# A nanobody against a ubiquinone biosynthesis O-methyltransferase

The surface covered by this nanobody comprised a strand, the charged loop following it and several neighbouring helices of the target, a ubiquinone biosynthesis O-methyltransferase from Planctomycetota.

Target sequence: MCGAQGRHLGVVFGRPMHACPVCELLWVPRTCHPSAAAQRERYLNHQNTLDNTEYVRRFEAMIAAWEALPGVGAGRAAPPRRVLDFGCGPGDRPVLIELLRRRGCEARGYDPFFAPDADRSQPFDAVFAVETFEHFCGGIADVAETVKSVRAGGHLIVSTLFHPGSAAVTGWWYARDPTHVCFYSPRTMAWIADRFNLRLISCDDKSLCIFSV

Starting nanobody: QVQLVESGGGVVQPGRSLRLSCAASGSGFRISNMGWYRQAPGKQRELVASIIISLGLTNYADSVKGRFTISRDNSKNTMYLQMNSLKPEDTAVYYCYALVSSLDDESLYQFAIYWGQGTQVTVSS

Backbone model:
Amino acid sequence: MCGAQGRHLGVVFGRPMHACPVCELLWVPRTCHPSAAAQRERYLNHQNTLDNTEYVRRFEAMIAAWEALPGVGAGRAAPPRRVLDFGCGPGDRPVLIELLRRRGCEARGYDPFFAPDADRSQPFDAVFAVETFEHFCGGIADVAETVKSVRAGGHLIVSTLFHPGSAAVTGWWYARDPTHVCFYSPRTMAWIADRFNLRLISCDDKSLCIFSV
Amino acid sequence: QVQLVESGGGVVQPGRSLRLSCAASGSGFRISNMGWYRQAPGKQRELVASIIISLGLTNYADSVKGRFTISRDNSKNTMYLQMNSLKPEDTAVYYCYALVSSLDDESLYQFAIYWGQGTQVTVSS
Repeated sequence: MCGAQGRHLGVVFGRPMHACPVCELLWVPRTCHPSAAAQRERYLNHQNTLDNTEYVRRFEAMIAAWEALPGVGAGRAAPPRRVLDFGCGPGDRPVLIELLRRRGCEARGYDPFFAPDADRSQPFDAVFAVETFEHFCGGIADVAETVKSVRAGGHLIVSTLFHPGSAAVTGWWYARDPTHVCFYSPRTMAWIADRFNLRLISCDDKSLCIFSV
Repeated sequence: QVQLVESGGGVVQPGRSLRLSCAASGSGFRISNMGWYRQAPGKQRELVASIIISLGLTNYADSVKGRFTISRDNSKNTMYLQMNSLKPEDTAVYYCYALVSSLDDESLYQFAIYWGQGTQVTVSS
């Protein structure tokens, strides 16, 4: 991601793992990335478990964190707040989009496999990338796509499980998924903020961060 | 459940100083971010200062930069806002803000945002 020479950590769940000493990104080499067909098949299986009350609570907490920020506000606005679910996955009615629409937002989903044609020609007040960043096979270019979708003064809300550090990654369950190809820490998110001239305004040290654009 | 209690507000003359405190109480949580927001009559709530604790990363509104300082006492779960060279434009209700996360490692999205009740700061001749 940052272009610095990575340090090889060894093999984690059958895949070589590298660490950046500058930004703390951990990653799997591009030669070990799954094919587009394998990625699509994996995401279909993963998405079959998204309809439960725990996911609703998780999304409501993320929306509430966004709405608590200055200038965002809760409830309906005129014109409606425009929100993108980046990496929305399969299905007709993604839970996050439905919850945002119930709050009066103009919510839209984009996914390179399941909703590639979403109109993103105009920037959004907020972009949510939930369990998406770990799939960024294009690295910094994929991060750039999420950033450029946010209007000036808008927010990027990212949820991805932060890695436990290079020493603990070999036993870490999140690294087992073959479609997870890069893993972030709070320091990685601070590096991203600096690289894209963003302000990192929230980080829960577990999985959530919020950038102001 | 977390409770945030602000103190240190009051009425002061321009050019003087105040120090606000925010004490966090409760159990079963880690405070990840803390900060101060303010709301003047007829205006939207705005960020004054914040800190992301694990990174030591602070943010300040341009209007207070160089005059206000956010700090923490880790041993007491207390955050401070030192407000120097106060101006009439600083008159507002000041709210403490905290983002907390669960200590339970099995829950990916157990976090919550808490606000204090607010403390009035009035800067007038």

All structures and binding outcomes here were computed by a predictive model, not measured. Each candidate was made from, and compared with, the best design so far, called the working design. Numbering runs sequentially along each chain, not by an antibody scheme. Mutated residues belong to the binder, and their contact partners to the target.

1. The first candidate combined Y97L and F111W in CDR3. Y97 had grazed S202, while F111 lay against A61, M62 and L208. Predicted affinity fell. L97 made no steady contact, W111 shifted to A65, L208 and I210, and binder residues S32, L99 and S101 lost interactions with D204. The larger ring may have displaced its neighbours, though neither mutation was tested alone.

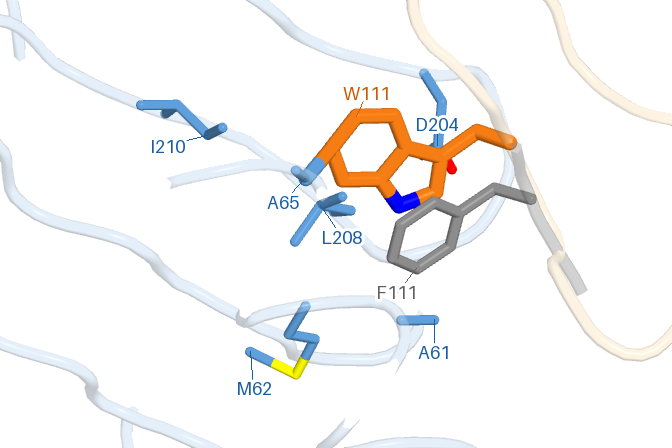
F111W near target A61, M62, A65 and L208, with the old side chain gray, the new one orange and target residues blue. Here and below, any dashes link polar atoms that lie close in one sampled model; the description keeps to bonds found in a majority of the models.

2. S101A and Y109F each removed a CDR3 hydroxyl. S101 had hydrogen-bonded to the D204 backbone, while Y109 touched R58 and hydrogen-bonded to E131 and S159. The pair was predicted to be tolerated, but was not kept. A101 met K206, and F109 met R58 and S207, suggesting that the lost bonds were dispensable or compensated.

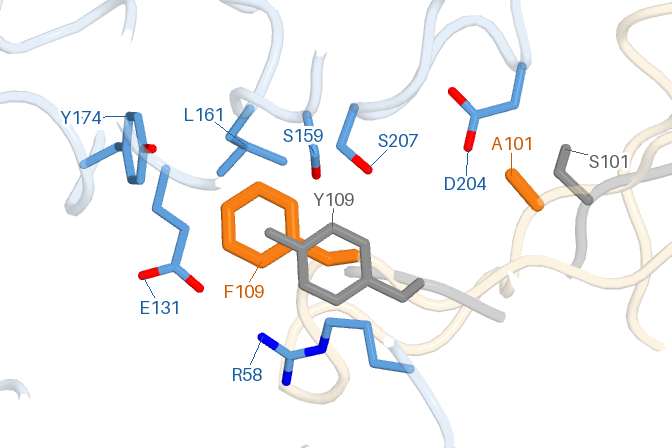
S101A and Y109F with target R58, E131, S159, D204 and S207.

3. In CDR1, S32D and N33Y replaced residues hydrogen-bonded to the backbones of D204 and C203, respectively. Predicted binding was far weaker. The nanobody could not be placed reliably, so its new contacts were unknown. Repulsion near the acidic D204 and D205, or crowding by tyrosine, could have been responsible.

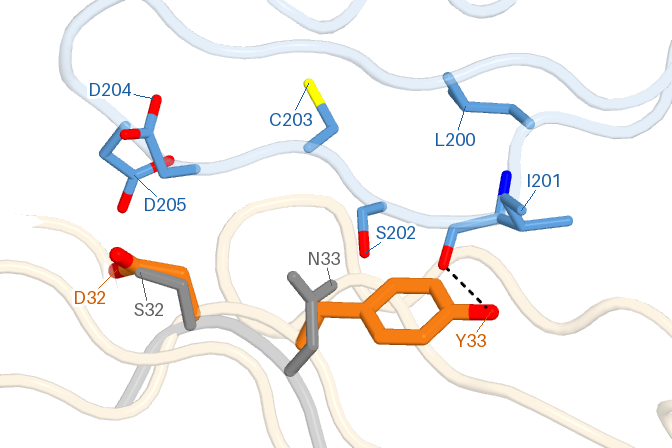
S32D and N33Y beside target residues L200 to D205.

4. S107Y enlarged a CDR3 residue whose backbone hydrogen-bonded to K206. Predicted affinity hardly moved, and the working design stayed. Y107 only brushed K206, so its ring probably found little surface to bury.

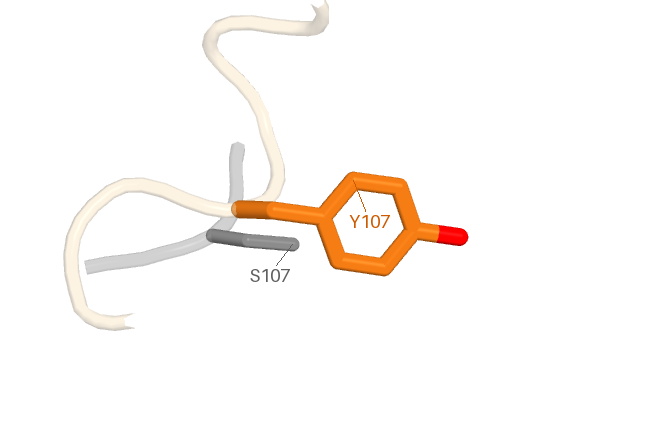
S107Y, with no target residue near enough to be drawn.

5. D105I removed a CDR3 charge that had been in glancing contact with K206. Predicted binding was essentially unchanged, and the mutation was left behind. I105 had no lasting partner, consistent with a position at the interface margin.

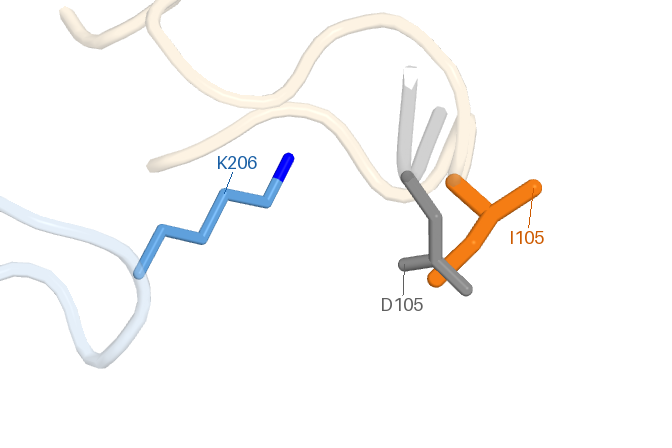
D105I with target K206.

6. In CDR2, S54E replaced a serine hydrogen-bonded to D205. This was predicted to be damaging. E54 lost the bond and only skimmed P186 and D205. Glutamate normally cannot donate a side-chain hydrogen bond, and its charge was probably unwelcome beside an aspartate.

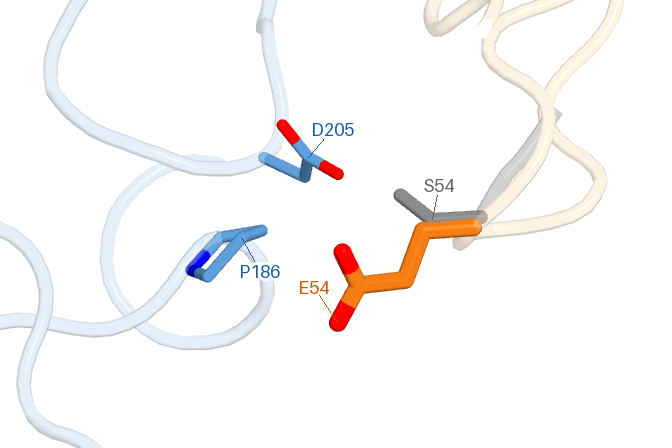
S54E with target P186 and D205.

7. Y109F and F111H altered the CDR3 rings that contacted R58, E131 and S159, and A61, M62 and L208, respectively. Predicted affinity fell, and no dependable binding arrangement emerged. Because Y109F had been tolerated in candidate 2, a polar histidine on a hydrophobic patch was the likelier cause, though unproven.

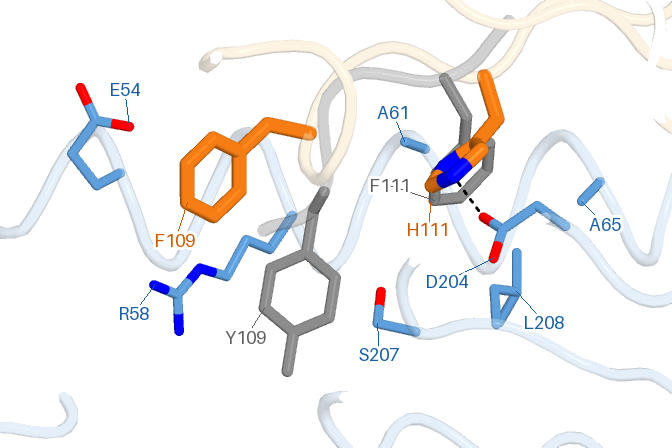
Y109F and F111H with target R58, A61, A65 and L208.

8. N33Q in CDR1 accompanied Y109F in CDR3. N33 had touched S202 and bonded to the C203 backbone, while Y109 bonded to E131 and S159. Predicted binding was stronger, and this candidate became the working design. Q33 hydrogen-bonded to the backbones of I201 and C203, and F109 nestled among R58, E131, L161 and S207. Glutamine's extra reach plausibly suited the strand, but the gain belonged to the pair.

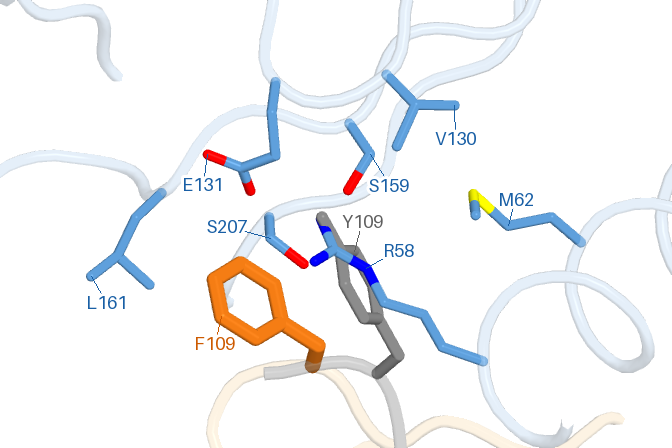
Y109F among target R58, E131, S159, L161 and S207.

9. L55F enlarged a CDR2 leucine resting against P186 and R187. Predicted affinity fell sharply. F55 kept P186 but exchanged R187 for A190 and L200, and binder F111 lost A65. The rigid ring may have fitted this helix less well than leucine, although the contacts hardly explained so large a fall.

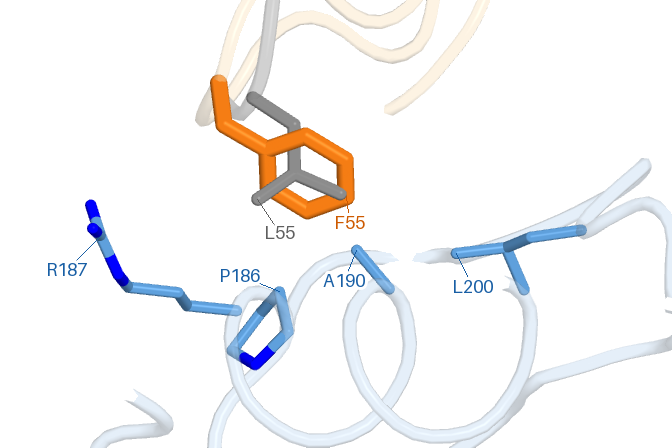
L55F with target P186, R187, A190 and L200.

10. S32G removed a CDR1 side chain that lay against D204 and D205. The mutation was predicted to be advantageous and was carried forward. G32 itself made only faint contact, but binder R30 and S101 gained hydrogen bonds to the backbones of D205 and D204, respectively, and L99 reached L208. Glycine's small size or flexibility probably let the surrounding residues settle onto the target loop.

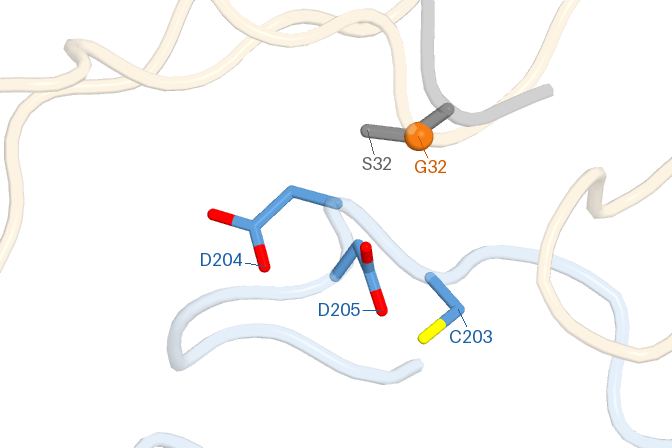
S32G with target C203, D204 and D205.

11. G32R put a long, positive side chain where glycine had lightly touched C203, D204 and D205. Predicted binding became much weaker, and the modelled placement was uncertain. Despite the acidic neighbours, lack of room may have outweighed any charge attraction.

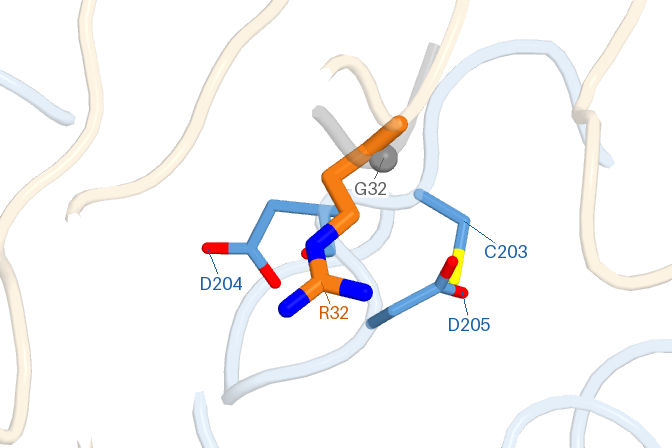
G32R with target C203, D204 and D205.

12. L55F was tried on the working design that now carried G32, with leucine still against P186 and R187. It was again predicted to be severely damaging. F55 touched P186 and A190 but lost R187. The repeated result suggested a preference for leucine's shape with either serine or glycine at position 32.

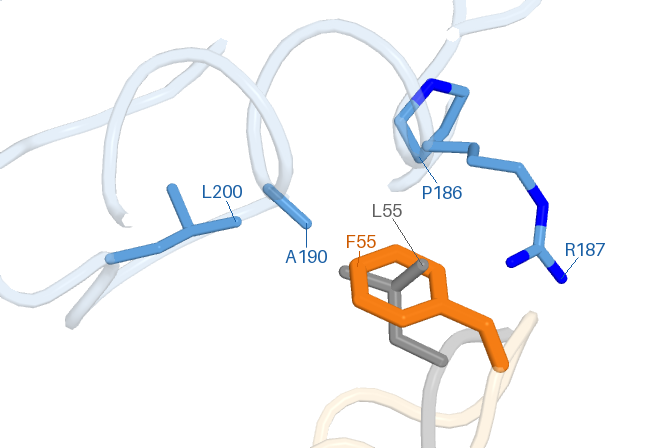
L55F beside target P186, R187, A190 and L200.

13. Q33Y and F111Y changed the CDR1 glutamine bonded to I201 and C203 and the CDR3 ring against A61, M62, D204 and L208. Predicted affinity dropped. Y33 rested on S202 without the backbone bonds, while Y111 left A61 and hydrogen-bonded to S159 and S207. Losing the strand bonds may have outweighed the new ones, but the mutations' effects could not be separated.

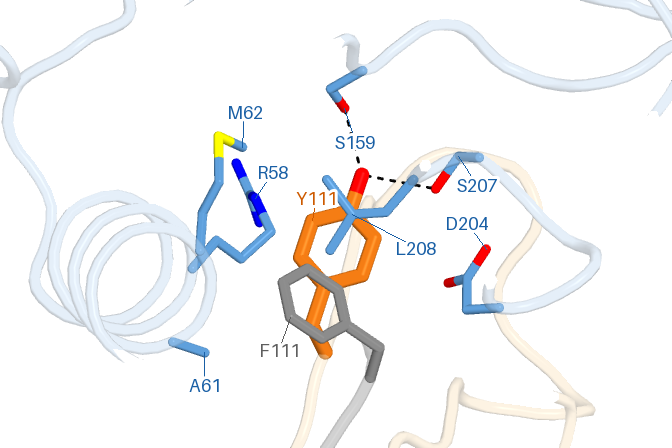
F111Y with target A61, M62, S159, S207 and L208.

14. S101R replaced a CDR3 serine that bonded to the D204 backbone and touched K206. The result was weaker predicted binding. R101 bonded to the D205 backbone instead, while binder R30 lost its hydrogen bond and salt bridge to that residue. The new arginine apparently competed with the existing one.

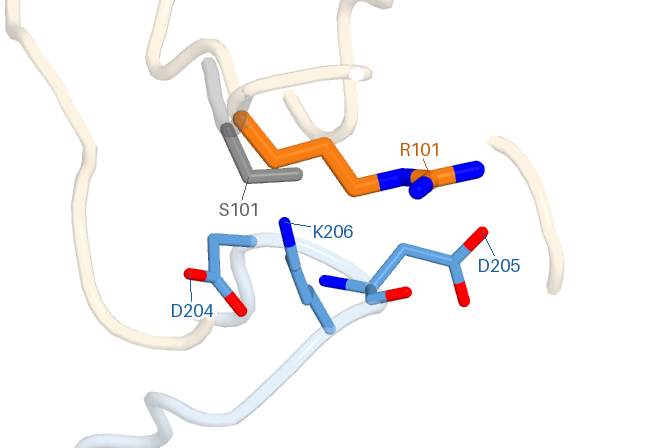
S101R with target D204, D205 and K206.

15. L108P introduced proline into CDR3 where leucine had leaned on W173 and Y174. Predicted affinity rose, and the mutation joined the working design. P108 retained W173 and binder F109 gained L161 and Y174, although S102 and D104 lost hydrogen bonds to K206. Proline restricts the backbone and may have held the loop in a shape that seated F109 better.

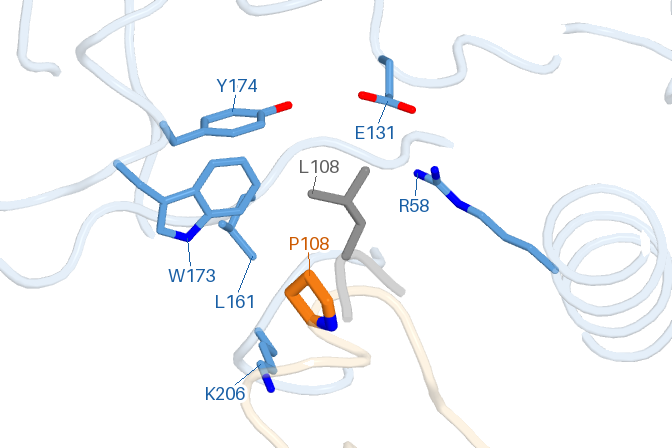
L108P with target L161, W173, Y174 and K206.

16. S54K placed lysine where the CDR2 serine hydrogen-bonded to D205. It was predicted to be tolerated, without a gain, and was not adopted. K54 formed a salt bridge with D205, whose benefit may have been offset by the cost of desolvating and ordering a long side chain.

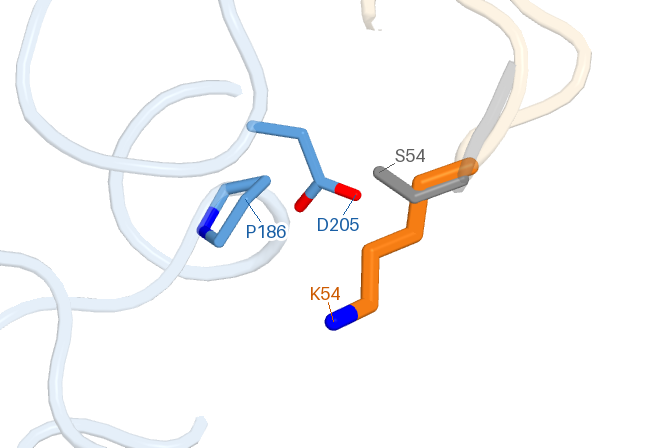
S54K with target P186 and D205.

The best design carried S32G, N33Q, L108P and Y109F. Its predicted binding was far stronger than that of the starting nanobody, and its interface was modelled with confidence.

Final nanobody: QVQLVESGGGVVQPGRSLRLSCAASGSGFRIGQMGWYRQAPGKQRELVASIIISLGLTNYADSVKGRFTISRDNSKNTMYLQMNSLKPEDTAVYYCYALVSSLDDESPFQFAIYWGQGTQVTVSS

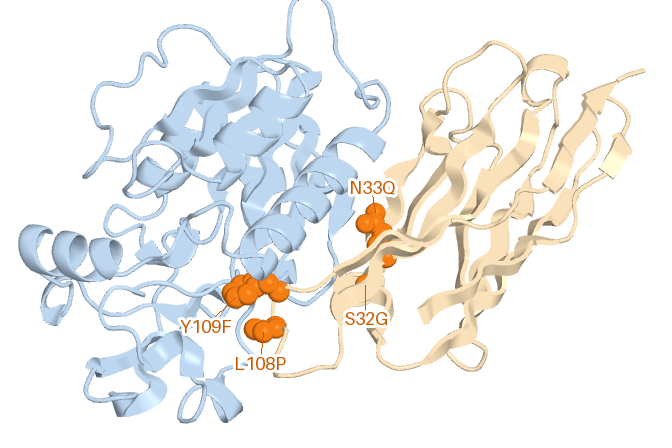
The whole final complex, with the target pale blue, the binder pale orange and side chains that differ from the start as orange spheres.

Along the target's strand and charged loop, the predictions favored a close fit with hydrogen bonds to the backbone. On the binder, that meant glycine at 32, glutamine at 33 reaching I201 and C203, a small residue at 101, and R30 free to pair with D205. Position 54, also facing D205, accepted serine or lysine.

Around these polar contacts, they favored hydrophobic side chains of particular shapes: leucine at 55 against P186 and R187, proline at 108 against W173, phenylalanine at 109 against R58, L161 and Y174, and phenylalanine at 111 against A61, M62, A65 and L208. They argued against arginine at 32 or 101, glutamate at 54 and phenylalanine at 55. Tyrosine at 33 and larger or more polar rings at 111 also looked unfavorable, though these were only tried alongside other mutations.